A minibinder against a Parcubacteria SET domain-containing protein

The surface that the binder covered on this SET domain-containing protein from the Parcubacteria group spanned short helices, strands and loops, with aromatic and aliphatic side chains lying among several glutamates. The 79-residue minibinder started with its first helix laid along this surface, while its second and third helices and the loop between them added further contacts.

Target sequence: MRDSLTMRKSTDRFSFILKPSTVAGAGVGVFALHDIAKDTFLELFLENFEEELVAEGAVPKELQGFCIPQKDGKLLCPKLFNRLDIGNYLNHSKNNNARLENEKGYFAKRDIKAGEEMFADYREVDSQLGELGEGEPYYES

Starting binder: QKAWSLRRAAYFFRFIKKILKVLKSDGPDVEEIRKLIRELIENFKNPEHIKKILVQAMKNRGFSDEAIELVLSIFDELQ

A model of the two together, with the target as the first chain:
């Protein structure tokens, strides 16, 4: 149960696909494969994904962006870099269709059409967590 | 880089959710709660802000004043 409302819809393993982003320079983006109703829970990050501590020098620079800096020159890394949660590929937009409800996760901010690119507003994360001293640069747009 | 930001937030909230789950159990394991809070502070810094987020999450879910005081005392201990 991801929320106290048991009737709340959720996406599933057939809901999203990775494709070139509609945003120039953003690389890969996440796209809806079907219509998603407003307030549907978006399964973008799994609660039980596996991680391990790896010395920073052992992690190729191209992969370090998927890891979380830790003490003593270590990075907390996905155990399998080829099996990342799809939420890792969400791009930023001020006109986001995925909203963060703190520890409850992401939900559809509005109705989403099949084929639409999924966006989070990274400033929602920064406004809540930026004072923790480990933020990405803000996106000004 | 953007994946790092969202992934870091997901990781942070995973700890919050774990703490809330332990706090809801019958006879909560205080040592486990302390361990999780210590890891949060070590990984994300700024214990005062972490405390505010966790306490607000507890209030939004109707935790007792006693449970909130327990969490506050753990933060005081770890300072």
């Amino acid at each position: 149960m991801r929320d106290s409302l048991t009737m709340r819809k959720s996406t599933d393993r057939f809901s999203f696909i990775l494709k070139p982003s509609t945003v120039a320079g953003a690389g890969v983006g996440v796209f809806a494969l079907h219509d998603i109703a407003k307030d549907t829970f978006l399964e973008l990050f799994l609660e039980n994904f596996e991680e391990e501590l790896v010395a920073e020098g052992a992690v190729p620079k191209e992969l370090q962006g998927f890891c979380i800096p830790q003490k003593d020159g270590k990075l907390l890394c996905p155990k399998l870099f080829n099996r990342l949660d799809i939420g890792n590929y969400l791009n930023h937009s001020k006109n986001n269709n995925a909203r963060l409800e703190n520890e409850k996760g992401y939900f559809a901010k509005r109705d989403i059409k099949a084929g639409e690119e999924m966006f989070a507003d990274y400033r929602e994360v920064d406004s809540q967590l930026g004072e923790l001293g480990e933020g990405e640069p803000y996106y000004e747009s | 880089q953007k994946a790092w930001s969202l992934r870091r937030a997901a990781y942070f909230f995973r700890f919050i959710k774990k703490i809330l789950k332990v706090l809801k159990s019958d006879g909560p394991d205080v040592e486990e709660i302390r361990k999780l809070i210590r890891e949060l502070i070590e990984n994300f810094k700024n214990p005062e802000h972490i405390k505010k987020i966790l306490v607000q999450a507890m209030k939004n879910r109707g935790f007792s004043d006693e449970a909130i005081e327990l969490v506050l005392s753990i933060f005081d201990e770890l300072q």

All the structures and outcomes here were predicted by computer, and none was checked at the bench. Mutations always refer to the binder.

The first step was Lys17Arg+Ile53Asn+Asn60Glu. Lys17 had formed a salt bridge with target Glu47 and leaned on Glu103, Ile53 had grazed target Gln128 and Leu129, and Asn60 had no lasting contact. In simulations of the complex, the variant was predicted to bind more favorably than the starting design, and all three mutations were kept. The pose shifted. Arg17 retained the salt bridge and added a hydrogen bond to the target's Glu103 backbone, Asn53 brushed target Asn102 and Glu103, and Glu60 paired with target Lys104 despite lying near the like-charged Glu103. The new polar contacts may have helped, though no mutation could be credited individually.

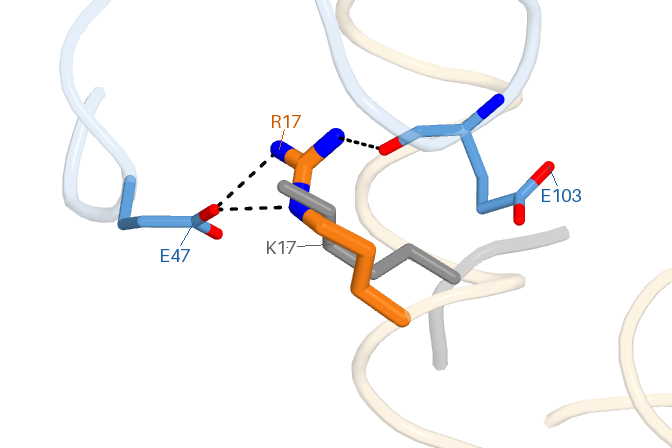
Lys17Arg near target Glu47 and Glu103, with the old side chain in gray, the new one in orange and target residues in blue, as in all the close-ups. Throughout, dashed lines are the polar contacts of just the one model drawn; some don't hold up in repeat predictions, and the text doesn't count them.

Next came Arg61His, in the third helix, where the arginine had lain against target Glu103 and formed a salt bridge with it. Computationally, this binder bound unfavorably compared with the best design so far. His61 still touched Glu103, but the salt bridge was gone, probably because histidine is shorter and mostly uncharged.

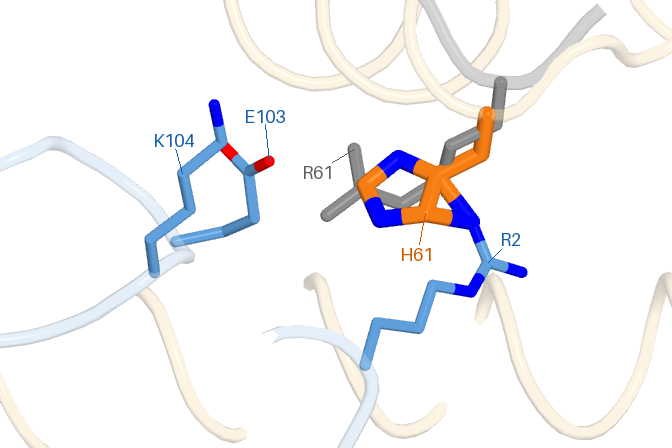
Arg61His with target Arg2, Glu103 and Lys104.

The third step was Ala9Val+Glu42Met+Gln56Glu. Ala9 had touched target Leu129, while Glu42 and Gln56 had no persistent partners in the current pose. Think of this set as a predicted upgrade to binding; it was carried forward. The pose moved again, with Val9 settling against target Phe45, Leu100 and Val125, and Met42 lying along target Gln70, Lys71 and Asp72. Glu56 made no lasting contact. Binder Lys2 also gained hydrogen bonds to target Asn91 and the backbone of Ala26 and Val28. Fuller hydrophobic packing was a plausible contributor, but could not be separated from the shift.

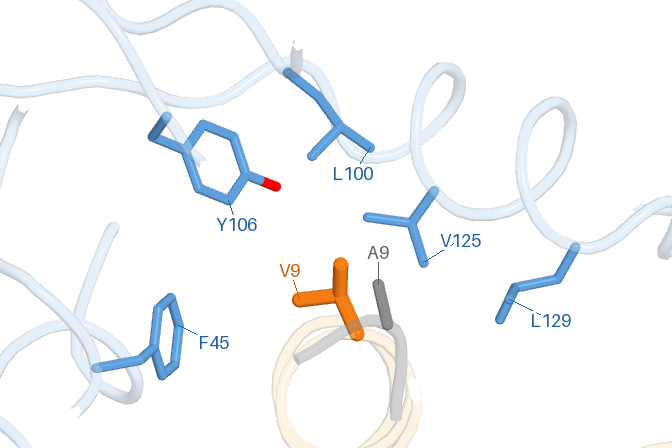
Ala9Val with target Phe45, Leu100, Tyr106, Val125 and Leu129.

In Ser5Glu+Arg8Leu+Ile50Val, the serine had rested on target Tyr122, the arginine had formed salt bridges with target Asp126 and Glu131, and both it and the isoleucine had touched Leu129. The modelled variant bound far less favorably than the best design so far. Glu5 found a hydrogen bond to target Tyr138, but Leu8 offered only packing, Val50 fell out of contact, and binder Lys2 lost its hydrogen bonds. Removing a positive charge and adding a negative one likely suited this acidic region poorly.

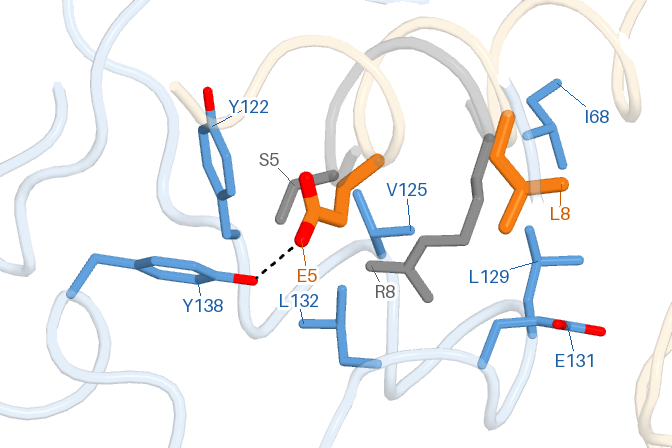
Arg8Leu and Ser5Glu with target Tyr122, Leu129, Glu131 and Tyr138 among the surrounding residues.

The fifth step was Lys2Phe+Phe13Trp+Lys45Leu. Besides its hydrogen bonds, Lys2 had lain against target Tyr89 and Tyr122. Phe13 had sat among target Phe45, Leu100, Glu103, Gly105 and Tyr106, and Lys45 had made a backbone hydrogen bond to target Glu131. Computationally, binding was much weaker than for the best design so far. Phe2 found no stable partner, Leu45 lost the hydrogen bond, and Trp13 lay against target Asn102, Glu103 and Gln128. The indole may have been too large for the phenylalanine's site, though any of the three could have been costly.

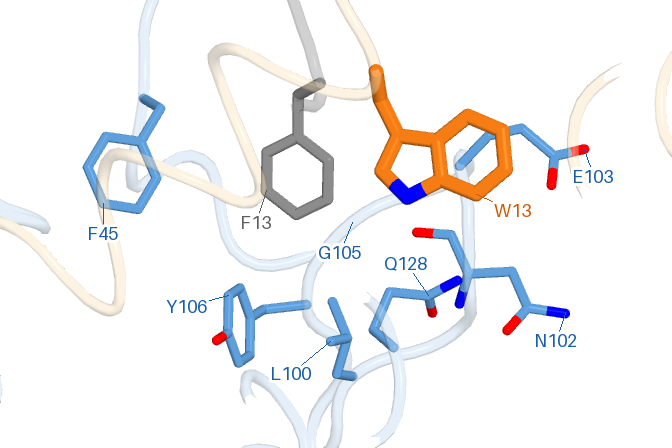
Phe13Trp with target Phe45, Leu100, Asn102, Glu103, Gly105, Tyr106 and Gln128.

Lys2Val+Val9Leu+Ile41Asp replaced the same lysine, the valine that rested on target Phe45, Leu100 and Val125, and an isoleucine whose backbone hydrogen-bonded to target Lys71. This amounted to a predicted downgrade. Asp41 added a salt bridge with Lys71, but Val2 was out of contact, and Leu9 traded target Phe45 for Gln128 and Leu129. The new charge pair apparently did not make up for the other changes.

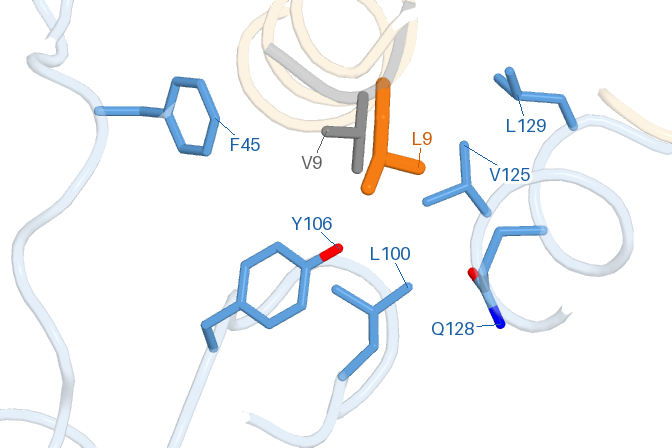
Val9Leu with target Phe45, Leu100, Tyr106, Val125, Gln128 and Leu129.

Step seven was Arg7Lys+Ile16Thr+Ile50Leu. Arg7 had hydrogen-bonded to target Asn88 and the Phe66 backbone, Ile16 had touched target Glu103, and Ile50 had touched target Leu129. In simulations, the variant was predicted to bind far less favorably than the best design so far. All three replacements kept those partners, so their contacts explained little. Elsewhere, binder Arg8 lost its salt bridge with target Asp126, and Ser5 and Leu6 lost some packing.

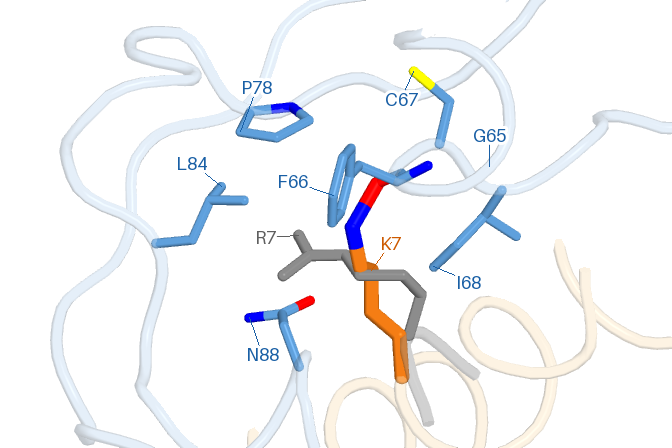
Arg7Lys with target Phe66, Ile68, Asn88 and nearby residues.

Ala57Asp changed a small third-helix residue that had sat against target Glu103. The computed binding was much poorer than that of the best design so far, and no reliable pose emerged. Placing a carboxylate directly against a glutamate was the likely trouble.

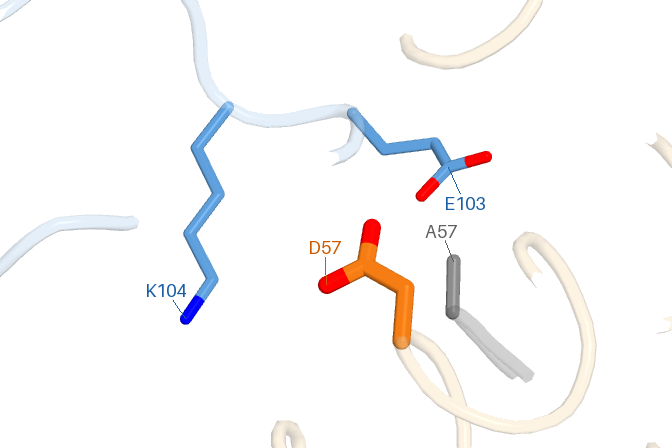
Ala57Asp with target Glu103 and Lys104.

Then came Ser5Trp+Arg14Tyr+Met42Gln. Ser5 had touched target Tyr122, Arg14 had formed a salt bridge with target Glu51 and a hydrogen bond to the Phe49 backbone, and Met42 had lain along target Gln70 to Asp72. Think of it as a large predicted downgrade. The binder could not be placed with confidence. Tyrosine could not have preserved the salt bridge, and tryptophan may have crowded the interface, but neither effect was isolated.

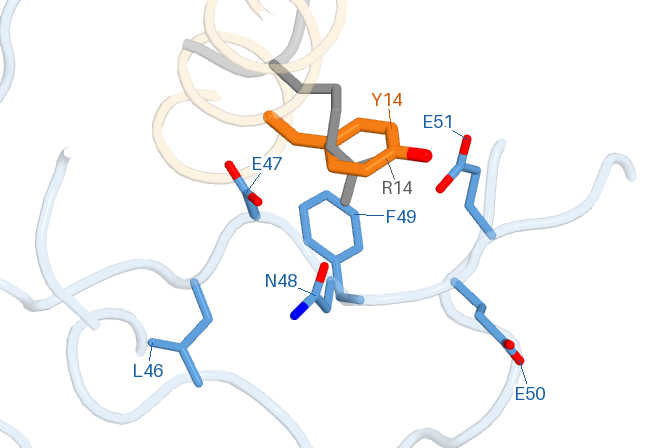
Arg14Tyr with the target stretch from Leu46 to Glu51.

The tenth step was Leu20Ile, at a first-helix position with no regular target contact. In the modelled complex, it bound far less favorably than the best design so far. Ile20 was also out of contact, although binder Lys2, Ser5 and Leu6 lost interactions at the other end of the helix. Nothing at the mutated site explained so large a drop.

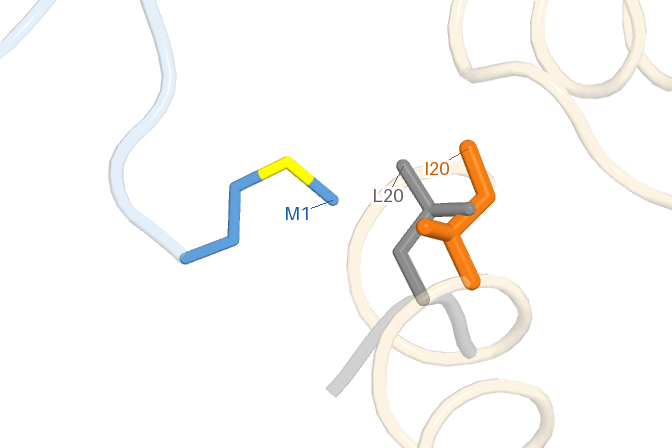
Leu20Ile with target Met1.

In Leu6Phe+Lys45Met+Ala57Val, the leucine had nestled against target Asn88, Leu90 and Tyr122, the lysine had met target Glu131, and the alanine had met target Glu103. Computationally, this binder compared very unfavorably with the best design so far. It had no trustworthy pose. Extra bulk at position 6 or 57 might have kept the surfaces apart.

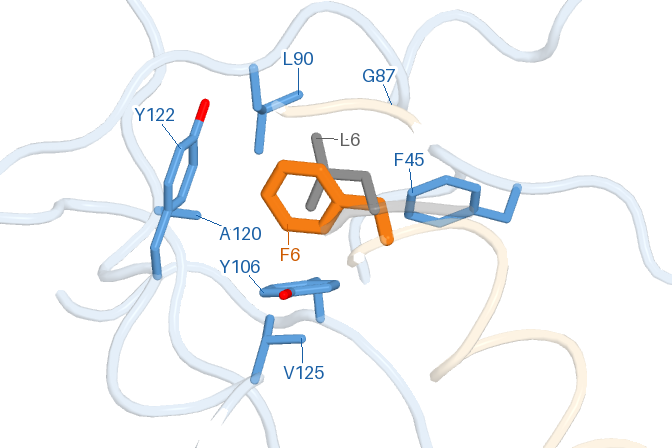
Leu6Phe with target Phe45, Leu90, Tyr106, Tyr122 and neighboring residues.

Step twelve was Arg8Leu alone, replacing the arginine that bridged target Asp126 and Glu131 and lay on Leu129. This was a major downgrade in predicted binding, with no dependable pose. Leucine could offer packing but no charge, which suggested that the salt bridges mattered and that this mutation could have accounted for much of the loss in the fourth step.

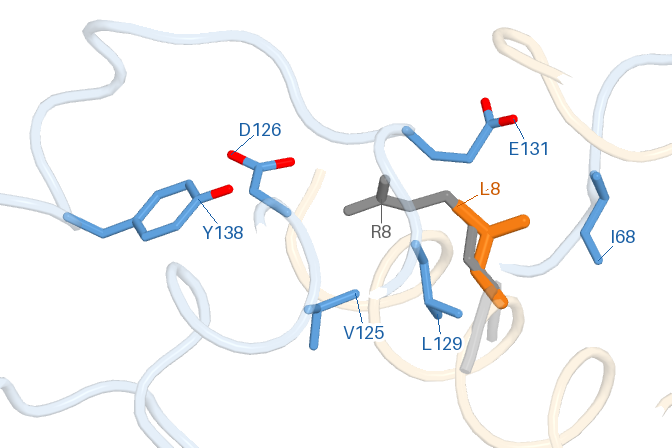
Arg8Leu with target Ile68, Val125, Asp126, Leu129, Glu131 and Tyr138.

Phe12Asn+Lys24Leu+Phe44Pro followed. Both phenylalanines had rested on target Leu129, Phe12 also reaching Glu103 and Gln128, while Lys24 had no steady partner. In simulations, the variant's predicted binding was about as favorable as that of the best design so far, and it was not adopted. Asn12 only grazed Leu129, Pro44 grazed target Lys71, and Leu24 stayed out of contact. The pose shifted, with binder Lys2 losing its hydrogen bonds, Arg7 gaining a salt bridge with target Glu51, and Leu6 reaching target Val125. This rearrangement may have offset the lost aromatic packing.

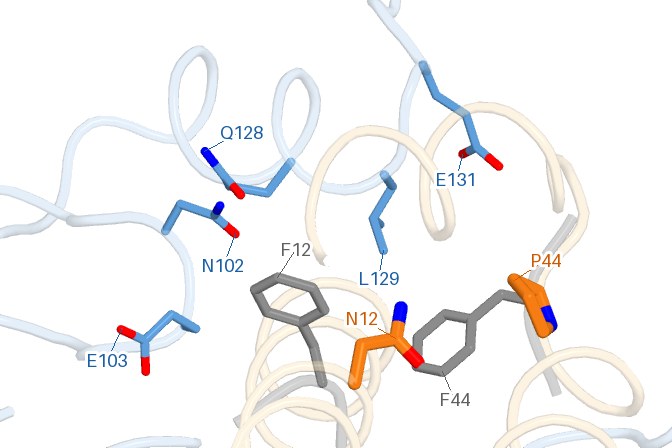
Phe12Asn and Phe44Pro with target Asn102, Glu103, Gln128, Leu129 and Glu131.

The next step was Ala3Gln+Lys24Arg+Met42Leu. Ala3 had touched target Phe66, Lys24 had been free of the target, and Met42 had spanned target Gln70 to Asp72. The computed binding fell well short of the best design so far. Gln3 still touched Phe66, Arg24 remained free, and Leu42 reached only Lys71. Contacts also fell away at binder Lys2, Ser5 and Leu6, perhaps because the larger glutamine disturbed the start of the helix.

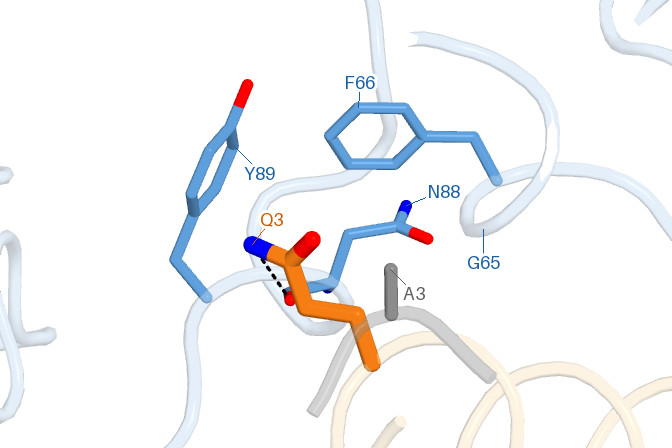
Ala3Gln with target Gly65, Phe66, Asn88 and Tyr89.

Leu6Phe+Ile16Val+Met42Leu altered the leucine against target Asn88, Leu90 and Tyr122, the isoleucine on target Glu103, and the methionine beside target Lys71. Think of this combination as a steep predicted downgrade. No convincing pose was found. Both variants containing Phe6 had now ended this way, which hinted at limited room there, although it was never tried alone.

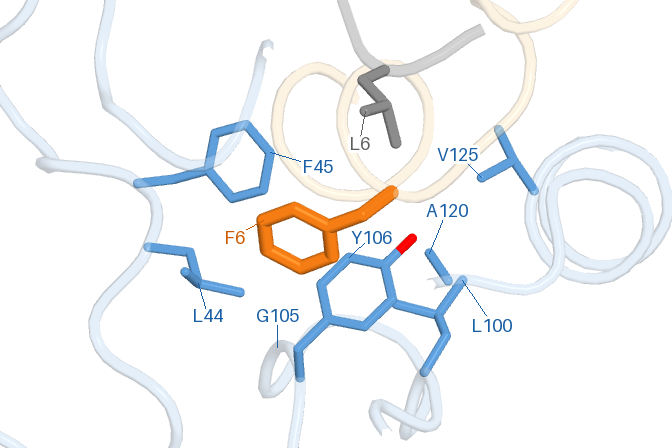
Leu6Phe, with the variant laid onto the earlier design's pose, near target Phe45, Leu100, Tyr106, Ala120 and Val125.

Step sixteen was Asn43Ser, in the second helix, where the asparagine had hydrogen-bonded to target Gln70. In simulations, the variant was predicted to bind more favorably than the best design so far, and the mutation was kept. Ser43 preserved the bond, and neighboring Met42 gained a backbone-to-backbone hydrogen bond with target Lys71. The shorter side chain probably let the two main chains approach more closely.

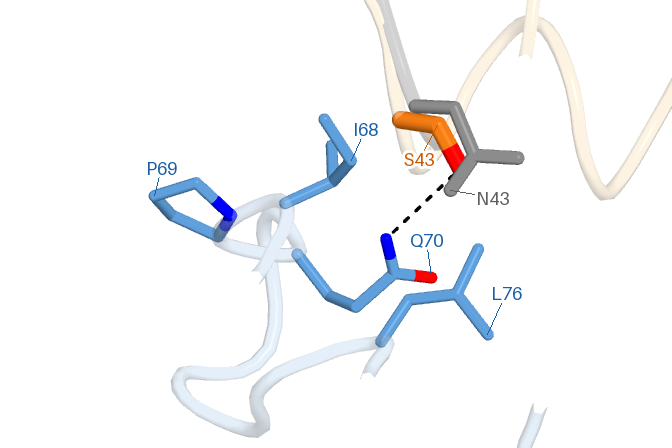
Asn43Ser with target Ile68, Pro69, Gln70 and Leu76.

In Phe13His+Leu20Ile+Ile41Val, the phenylalanine had occupied the site around target Phe45, Leu100 and Tyr106, the leucine had been out of contact, and the isoleucine's backbone had bonded to target Lys71. Computationally, this binder bound comparably to the best design so far, which stayed unchanged. His13 gave up Phe45 and Tyr106 but hydrogen-bonded to target Gln128 and the Asn102 backbone, possibly a fair exchange. Val41 kept the backbone bond, and Ile20 brushed target Asp3. Since Leu20Ile had been so costly alone, its effect appeared to depend on context.

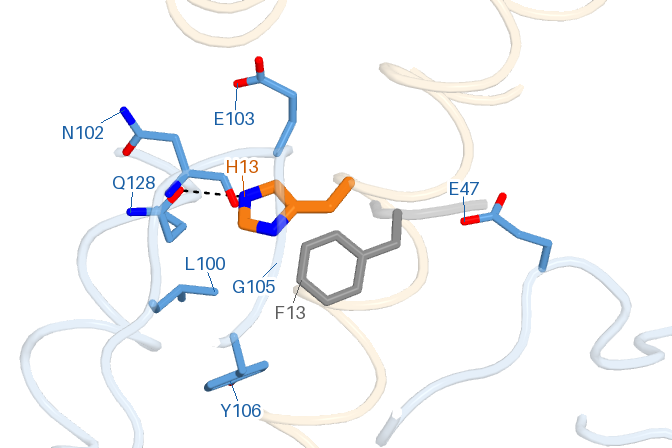
Phe13His with target Glu47, Leu100, Asn102, Glu103, Gly105, Tyr106 and Gln128.

The best design overall came from step sixteen and carried Ala9Val+Lys17Arg+Glu42Met+Asn43Ser+Ile53Asn+Gln56Glu+Asn60Glu. It was predicted to bind far better than the starting design, with a confidently modelled interface.

Final binder: QKAWSLRRVAYFFRFIRKILKVLKSDGPDVEEIRKLIRELIMSFKNPEHIKKNLVEAMKERGFSDEAIELVLSIFDELQ

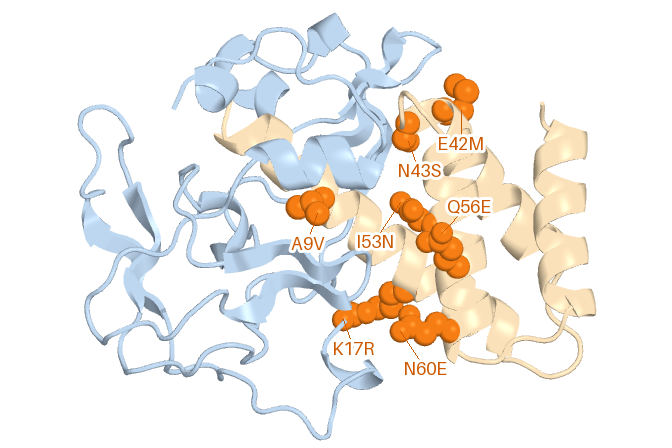
The whole final complex, with the target in pale blue, the binder in pale orange and the side chains that differ from the start as orange spheres.

Taken together, the predictions favored positive charge facing this target's acidic residues, most clearly binder Arg8 against Asp126 and Glu131, and binder Arg61 against Glu103. They also favored a short polar residue at position 43, where serine bonded to target Gln70 while the adjacent backbone met Lys71.

The first helix carried most of the interface, although evidence for its other preferences came largely from combined mutations. The favored arrangement had moderately sized hydrophobic side chains, with Leu6 against target Leu90 and Tyr122 and Val9 against target Phe45, Leu100 and Val125. Beside them were Phe13, where histidine also seemed tolerable, Arg7 bonding to target Asn88, and Arg14 paired with target Glu51. Lys2 made a hydrogen-bond network that a shifted pose could apparently do without.

The predictions argued against removing the charge at positions 8 or 61 and against an acid at position 57, beside target Glu103. More tentatively, they disfavored added bulk at positions 3, 6, 9 and 13. Even a conservative swap outside the contact surface, such as Leu20Ile, could not be assumed harmless.